User: The target is the regulator protein FrmR: MPHSAEDKQRAITRLRRIRGQAEALERAVEAGSDCAPILQQLAAMRGAVHGLMTDLLDSHVRETLMAQPSAAPQALDETLTLLRSYLK
The starting design is a nanobody: QVKLEESGGGLVQAGGSLRLSCAASGSVSSIRDIGWFRQAPGKEREFVADITWKDGTKYYADSVKGRFTIYRDNYKNTVYLQMNSLKPEDTAVYYCNAELSSTSGQYWGQGTQVTVSS

Predicted structure:
Amino acid sequence: MPHSAEDKQRAITRLRRIRGQAEALERAVEAGSDCAPILQQLAAMRGAVHGLMTDLLDSHVRETLMAQPSAAPQALDETLTLLRSYLK
Amino acid sequence: QVKLEESGGGLVQAGGSLRLSCAASGSVSSIRDIGWFRQAPGKEREFVADITWKDGTKYYADSVKGRFTIYRDNYKNTVYLQMNSLKPEDTAVYYCNAELSSTSGQYWGQGTQVTVSS
Repeated sequence: MPHSAEDKQRAITRLRRIRGQAEALERAVEAGSDCAPILQQLAAMRGAVHGLMTDLLDSHVRETLMAQPSAAPQALDETLTLLRSYLK
Repeated sequence: QVKLEESGGGLVQAGGSLRLSCAASGSVSSIRDIGWFRQAPGKEREFVADITWKDGTKYYADSVKGRFTIYRDNYKNTVYLQMNSLKPEDTAVYYCNAELSSTSGQYWGQGTQVTVSS
């Protein structure tokens, strides 16, 4: 979990964006919008959720690996890149 | 890296209009969304509106729906927020924010002050 105030605020900002998107989607459904626009909005919201997951995973791995005295910054970046590829 | 520069803020009377601009530069091909947040004194930064970069899908907070319009210029890397029927409670510093499609990158502009007098 992010421990710095800045990391927490970045995650909260992503959550507030996702909440705004969900509220807009709720209004579209209530208004009887067509399926295609609703699916387009859902796809965009999925992208925002994926971004939050990536951000939290990056923070977790960095904190975990940097807690070890022998952790190398280049190996950390390579590990994060690999993990991001699996979260696609 | 992405750089964001806001402009268009100012002082306006209630019922008036302003248009904010957010010009993006740098690695703009990596942008997933550009959105607007605002922060009034003593309050937390809140979501205002968002537009996806590729397909132009738009989202609005309930408090601004019907009054604000977000849109993108097809020839520029610039996102606009047209703010109509402004109210004193819209007074805040407005920030644009970009999130990237393939990394955890999040970028903010410097902010632009919007003041709505009653």
How does it sit on the target?

Reply: It lies across FrmR's helices, using both CDR loops and framework. Its E44, D50 and E99 form salt bridges with the target's R16, R17 and R14, while its Y59 rests among the target's Q21, A24, Q41 and A44. Numbering is sequential along each chain, with no antibody scheme. All structures and binding effects here are computed, not measured.

User: What does N97W in CDR3 do?

Reply: It is predicted to impair binding. N97 hydrogen-bonds to the target's R17, and the tryptophan design has no reliable pose. A bulky ring may be a poor substitute for that small polar partner.

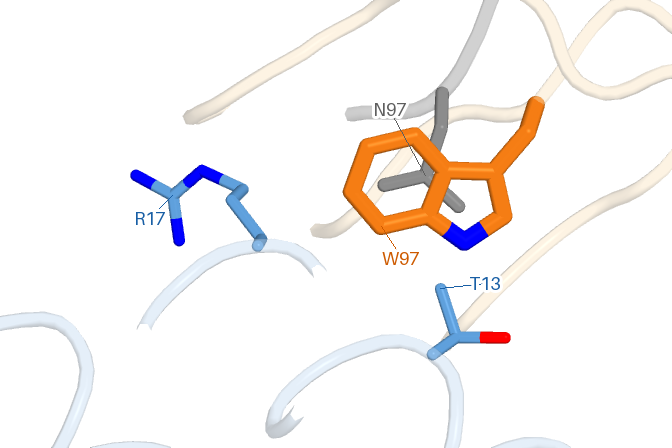
N97W near FrmR's T13 and R17, with the old side chain gray, the new one orange and target residues blue. Dashes in these pictures mark polar contacts in a single prediction; the description keeps to bonds found in a majority of the models.

User: And E99L, in the same loop?

Reply: It underperforms in silico. E99 forms salt bridges with the target's R14 and R17. Leucine's placement is uncertain, but it has no charge to offer either arginine.

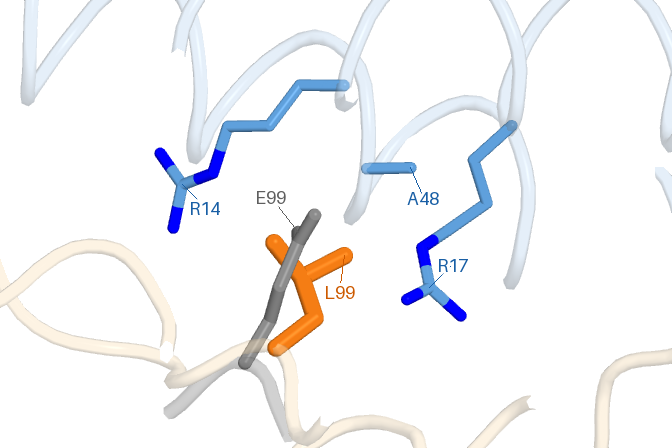
E99L beside FrmR's R14, R17 and A48.

User: How does S104E in CDR3 fare?

Reply: The calculation disfavors it. S104 touches the target's T54 and D55 and hydrogen-bonds to D58, while its backbone bonds to R14. No dependable pose emerges, though glutamate could plausibly be repelled by the two aspartates.

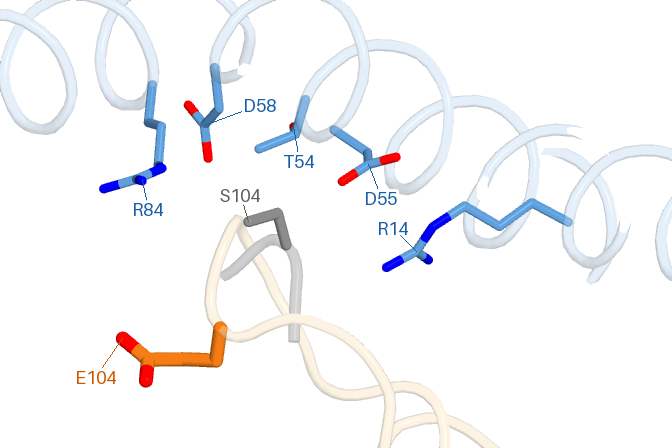
S104E laid onto the earlier pose, near FrmR's R14, T54, D55 and D58.

User: What about Y59Q in CDR2?

Reply: This change is predicted to impair binding. Y59 packs against four target residues and hydrogen-bonds to the backbone of FrmR's Q41. Glutamine's contacts are unresolved, but it probably cannot replace the broad ring.

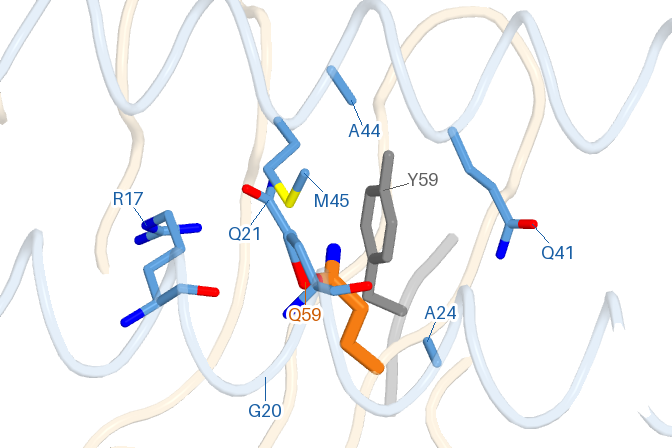
Y59Q among FrmR's Q21, A24, Q41 and A44.

User: And S104T?

Reply: It performs about the same in silico, so the starting design remains the current lead. Threonine retains a hydroxyl, which might still reach the target's D58, but the pose is too uncertain to tell.

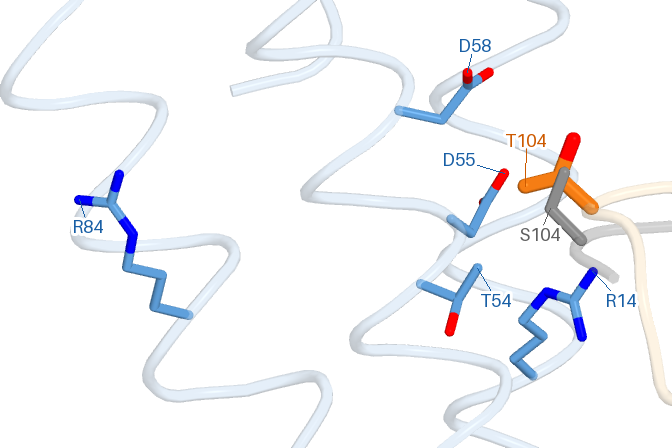
S104T near FrmR's R14, T54, D55 and D58.

User: What happens with E99Q?

Reply: The design is disfavored by the calculation and cannot be placed confidently. Glutamine has nearly glutamate's shape without its charge, which suggests that the salt bridges to the target's R14 and R17 matter.

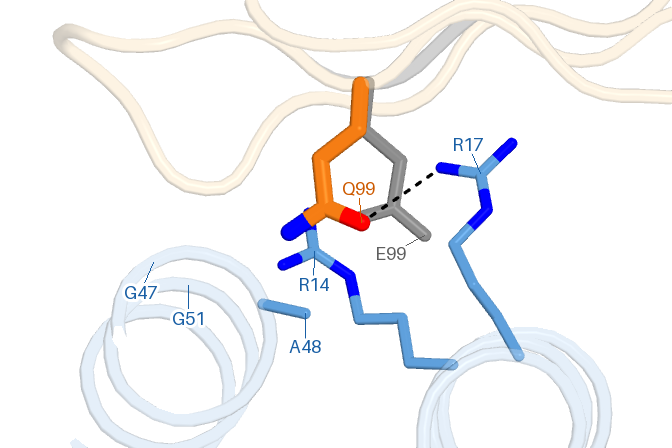
E99Q beside FrmR's R14 and R17.

User: How about G35P in CDR1?

Reply: It underperforms in silico. G35 only grazes the target's R17, and the variant's pose is unclear, so contacts don't explain this. Proline may strain the nanobody's own backbone.

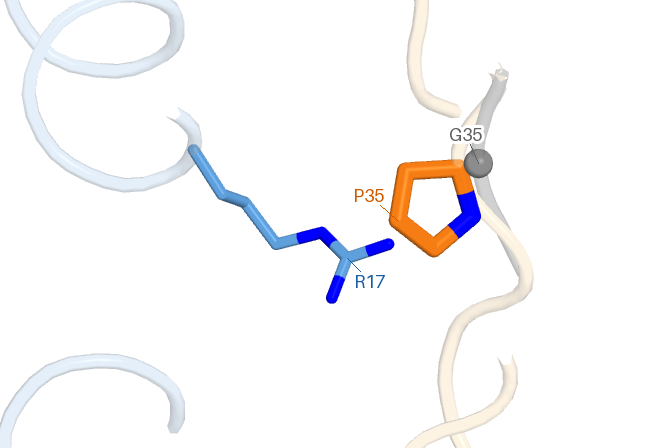
G35P laid onto the earlier pose, near FrmR's R17.

User: What does Y59H do?

Reply: Binding is predicted to be impaired, and no trustworthy pose results. Histidine is aromatic but shorter than tyrosine, so it may be unable to span the patch and reach the backbone of the target's Q41.

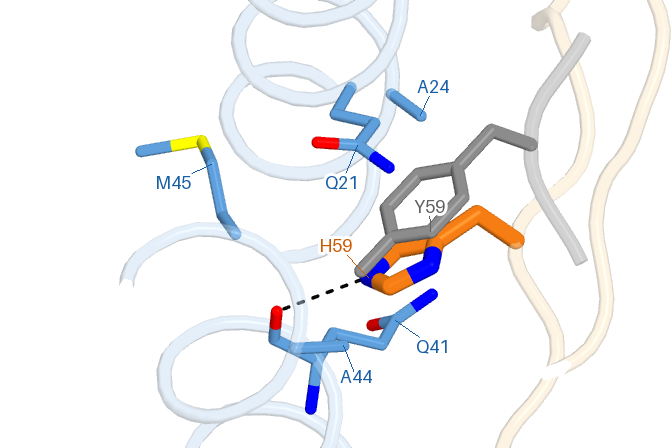
Y59H among FrmR's Q21, A24, Q41, A44 and M45.

User: And D33F in CDR1?

Reply: It is predicted to improve binding and becomes the current lead. D33 hardly reaches the target's R17 and Q21, whereas F33 packs against both, plus A44 and A48. The ring probably fills an underused space lined by alanine methyl groups.

Nearby, the binder's Q106 gains contact with the target's R14. The binder's R32 moves away from R14, easing a like-charge encounter, and from A48, while its D50 stops packing against R17 but keeps the salt bridge.

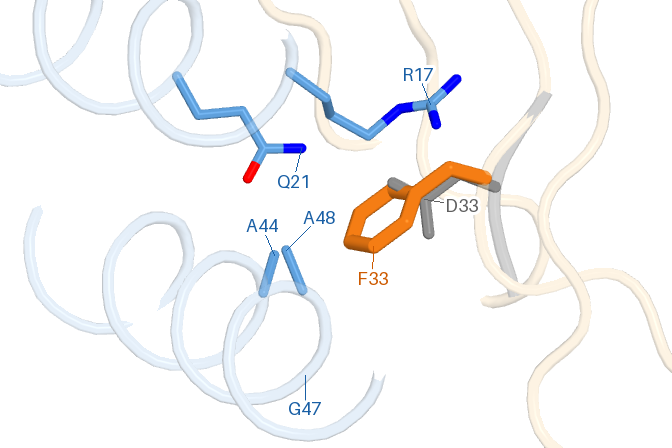
D33F among FrmR's R17, Q21, A44 and A48.

User: What does N97G do to that lead?

Reply: The calculation disfavors it. Glycine removes the side chain that hydrogen-bonds to the target's R17, and the pose is uncertain. Since tryptophan also underperforms, asparagine's size and polarity both seem useful.

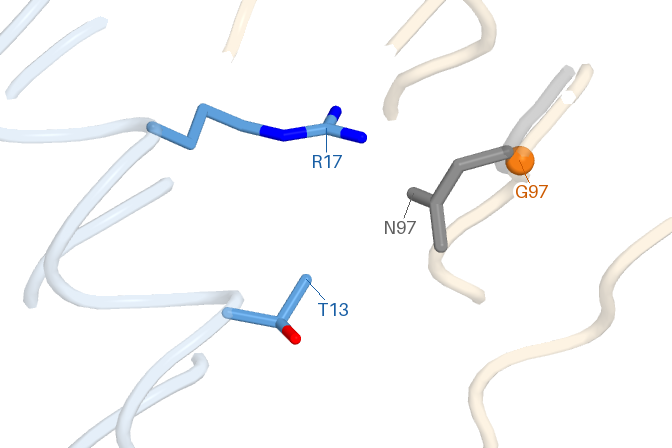
N97G near FrmR's T13 and R17.

User: How does Y59E compare?

Reply: It underperforms by a wide margin in silico, with no credible pose. Like glutamine and histidine, glutamate lacks tyrosine's reach and surface, and it may also bury an unpaired charge beside the target's A24 and A44.

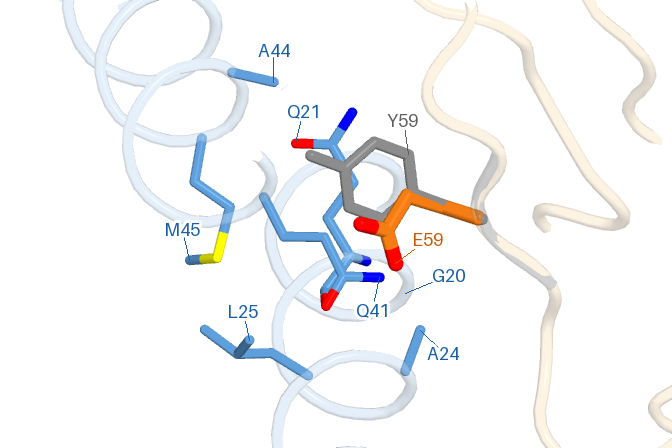
Y59E laid onto the earlier pose, among FrmR's Q21, A24, Q41 and A44.

User: What about K58R in CDR2?

Reply: Predicted binding is essentially unchanged, and the change is not kept. Lysine and arginine both just brush the target's Q41, so the swap offers little new.

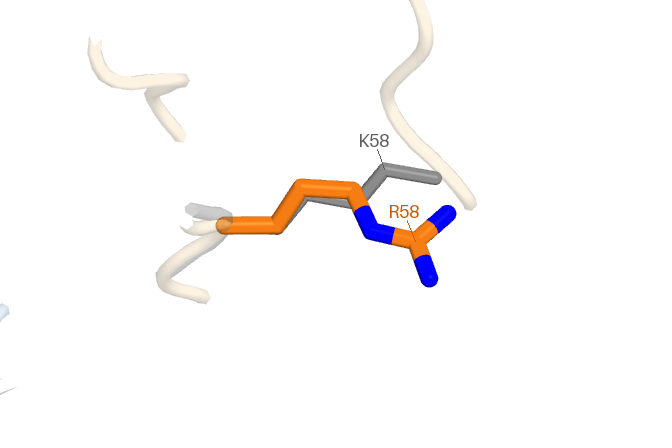
K58R, with no target residue close enough to be drawn.

User: And E99Y?

Reply: It is predicted to impair binding. In the current lead, E99 packs against the target's R14 and bridges to both R14 and R17. Tyrosine can stack on arginine, but no firm pose supports that here, and the missing charge is again the likely cost.

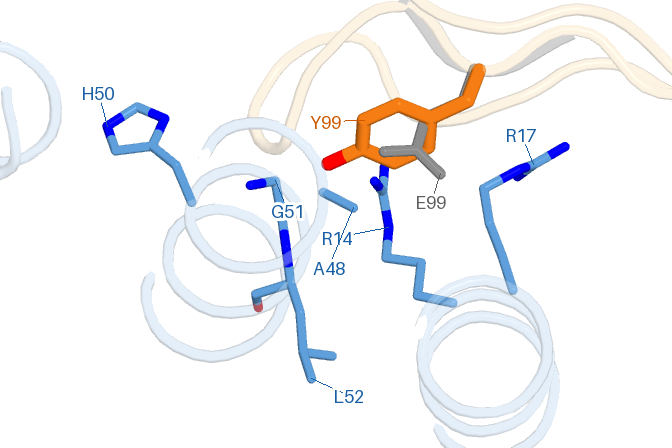
E99Y laid onto the earlier pose, near FrmR's R14, R17 and A48.

User: How does G105A in CDR3 fare?

Reply: The calculation neither favors nor disfavors it, so G105 stays. Either residue only skims the target's R14. The binder's S104 gains contact with the target's T54, without evident benefit.

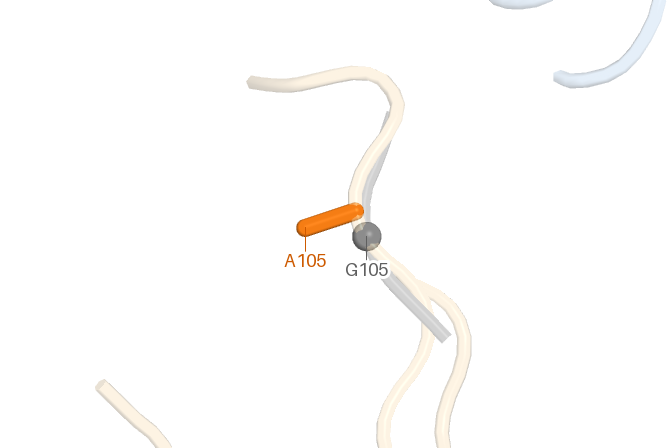
G105A, with no target residue near enough to be shown.

User: What does E99Q do with F33 present?

Reply: It underperforms in silico here too, again without a settled pose. The packing from F33 apparently cannot make up for removing the charge that faces the target's R14 and R17.

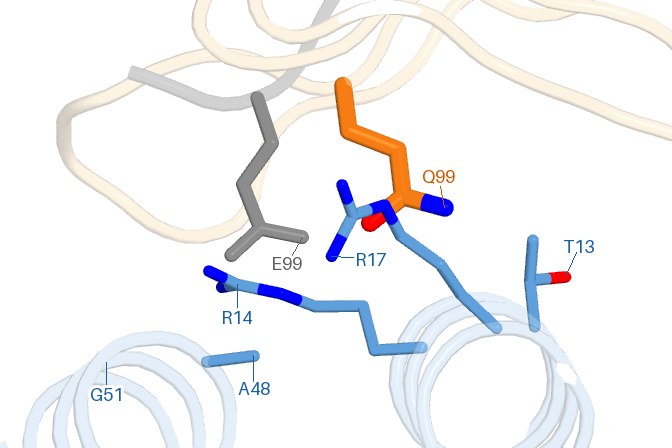
E99Q in the F33 design, near FrmR's R14 and R17.

User: What about Q106L in CDR3?

Reply: This design outperforms the current lead in silico and replaces it. Q106 hydrogen-bonds to the backbone of the target's R10 and packs against R14. Leucine gives up that bond but packs against R10, T13 and R14. Arginine stems and threonine's methyl group offer nonpolar surface, which likely suits leucine.

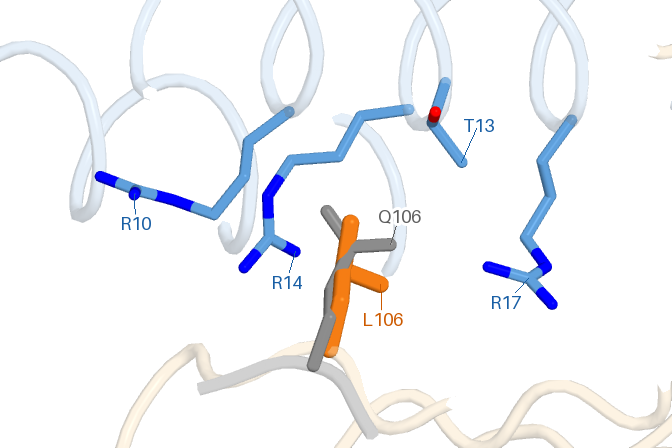
Q106L against FrmR's R10, T13 and R14.

User: And F33W?

Reply: It is strongly disfavored by the calculation. F33 fits among the target's R17, Q21, A44 and A48, while the tryptophan design cannot be reliably positioned. The space seems to accommodate one ring but not two.

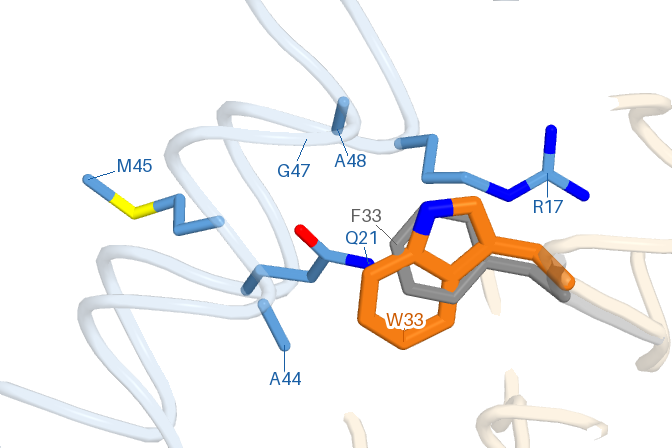
F33W among FrmR's R17, Q21, A44 and A48.

User: What happens with D50I in CDR2?

Reply: It is predicted to impair binding severely. D50 forms a salt bridge with the target's R17 and a hydrogen bond with Q21. The new pose is doubtful, but isoleucine's side chain can make neither bond and may leave both residues short of a polar partner.

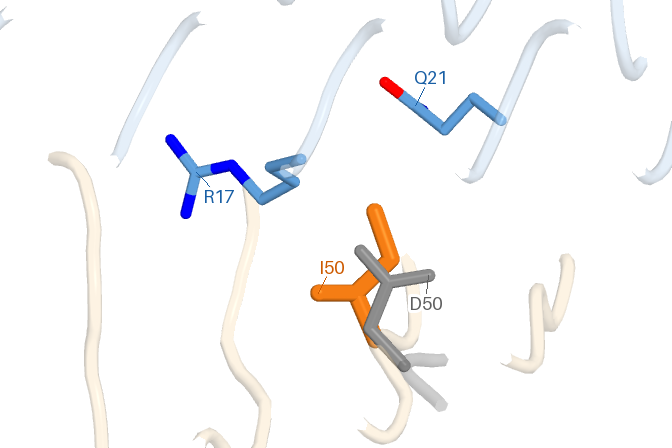
D50I beside FrmR's R17 and Q21.

User: How about T57L in CDR2?

Reply: The calculation strongly favors it, making it the current lead. In the previous lead, T57 scarcely meets the target's Q40 and Q41, while the longer leucine packs against both. The binder's K58 gains a backbone hydrogen bond to Q41 and its Y59 reaches the target's M45, though its D55 loses a hydrogen bond to Q40. Leucine probably seats the loop more snugly.

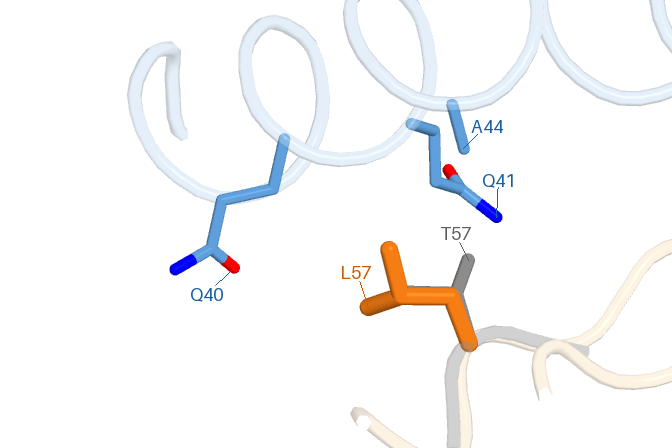
T57L against FrmR's Q40, Q41 and A44.

User: Which design is best overall?

Reply: The one carrying D33F, Q106L and T57L: QVKLEESGGGLVQAGGSLRLSCAASGSVSSIRFIGWFRQAPGKEREFVADITWKDGLKYYADSVKGRFTIYRDNYKNTVYLQMNSLKPEDTAVYYCNAELSSTSGLYWGQGTQVTVSS
It far outperforms the starting design in silico, although its modelled interface is only moderately certain.

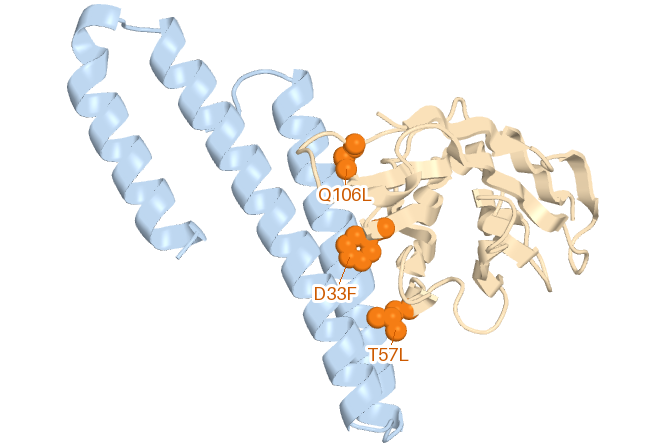
The final complex, with FrmR pale blue, the nanobody pale orange and the changed side chains as orange spheres.

User: What does this target want from a binder?

Reply: The predictions favor keeping polar partners for FrmR's R14, R17 and Q21, supplied by the binder's acidic D50 and E99 and its small amide N97. They also favor tyrosine at binder position 59, covering the target's Q21, A24, Q41 and M45.

Around that core, they favor nonpolar side chains of the right size: phenylalanine at 33 against the target's A44 and A48, leucine at 57 against Q40 and Q41, and leucine at 106 against R10, T13 and R14. Conservative changes at binder positions 58, 104 and 105 make little predicted difference.

They disfavor uncharged replacements at 50 or 99, shorter polar residues at 59, tryptophan at 33 or 97, glycine at 97, proline at 35, and glutamate at 104 beside the target's aspartates.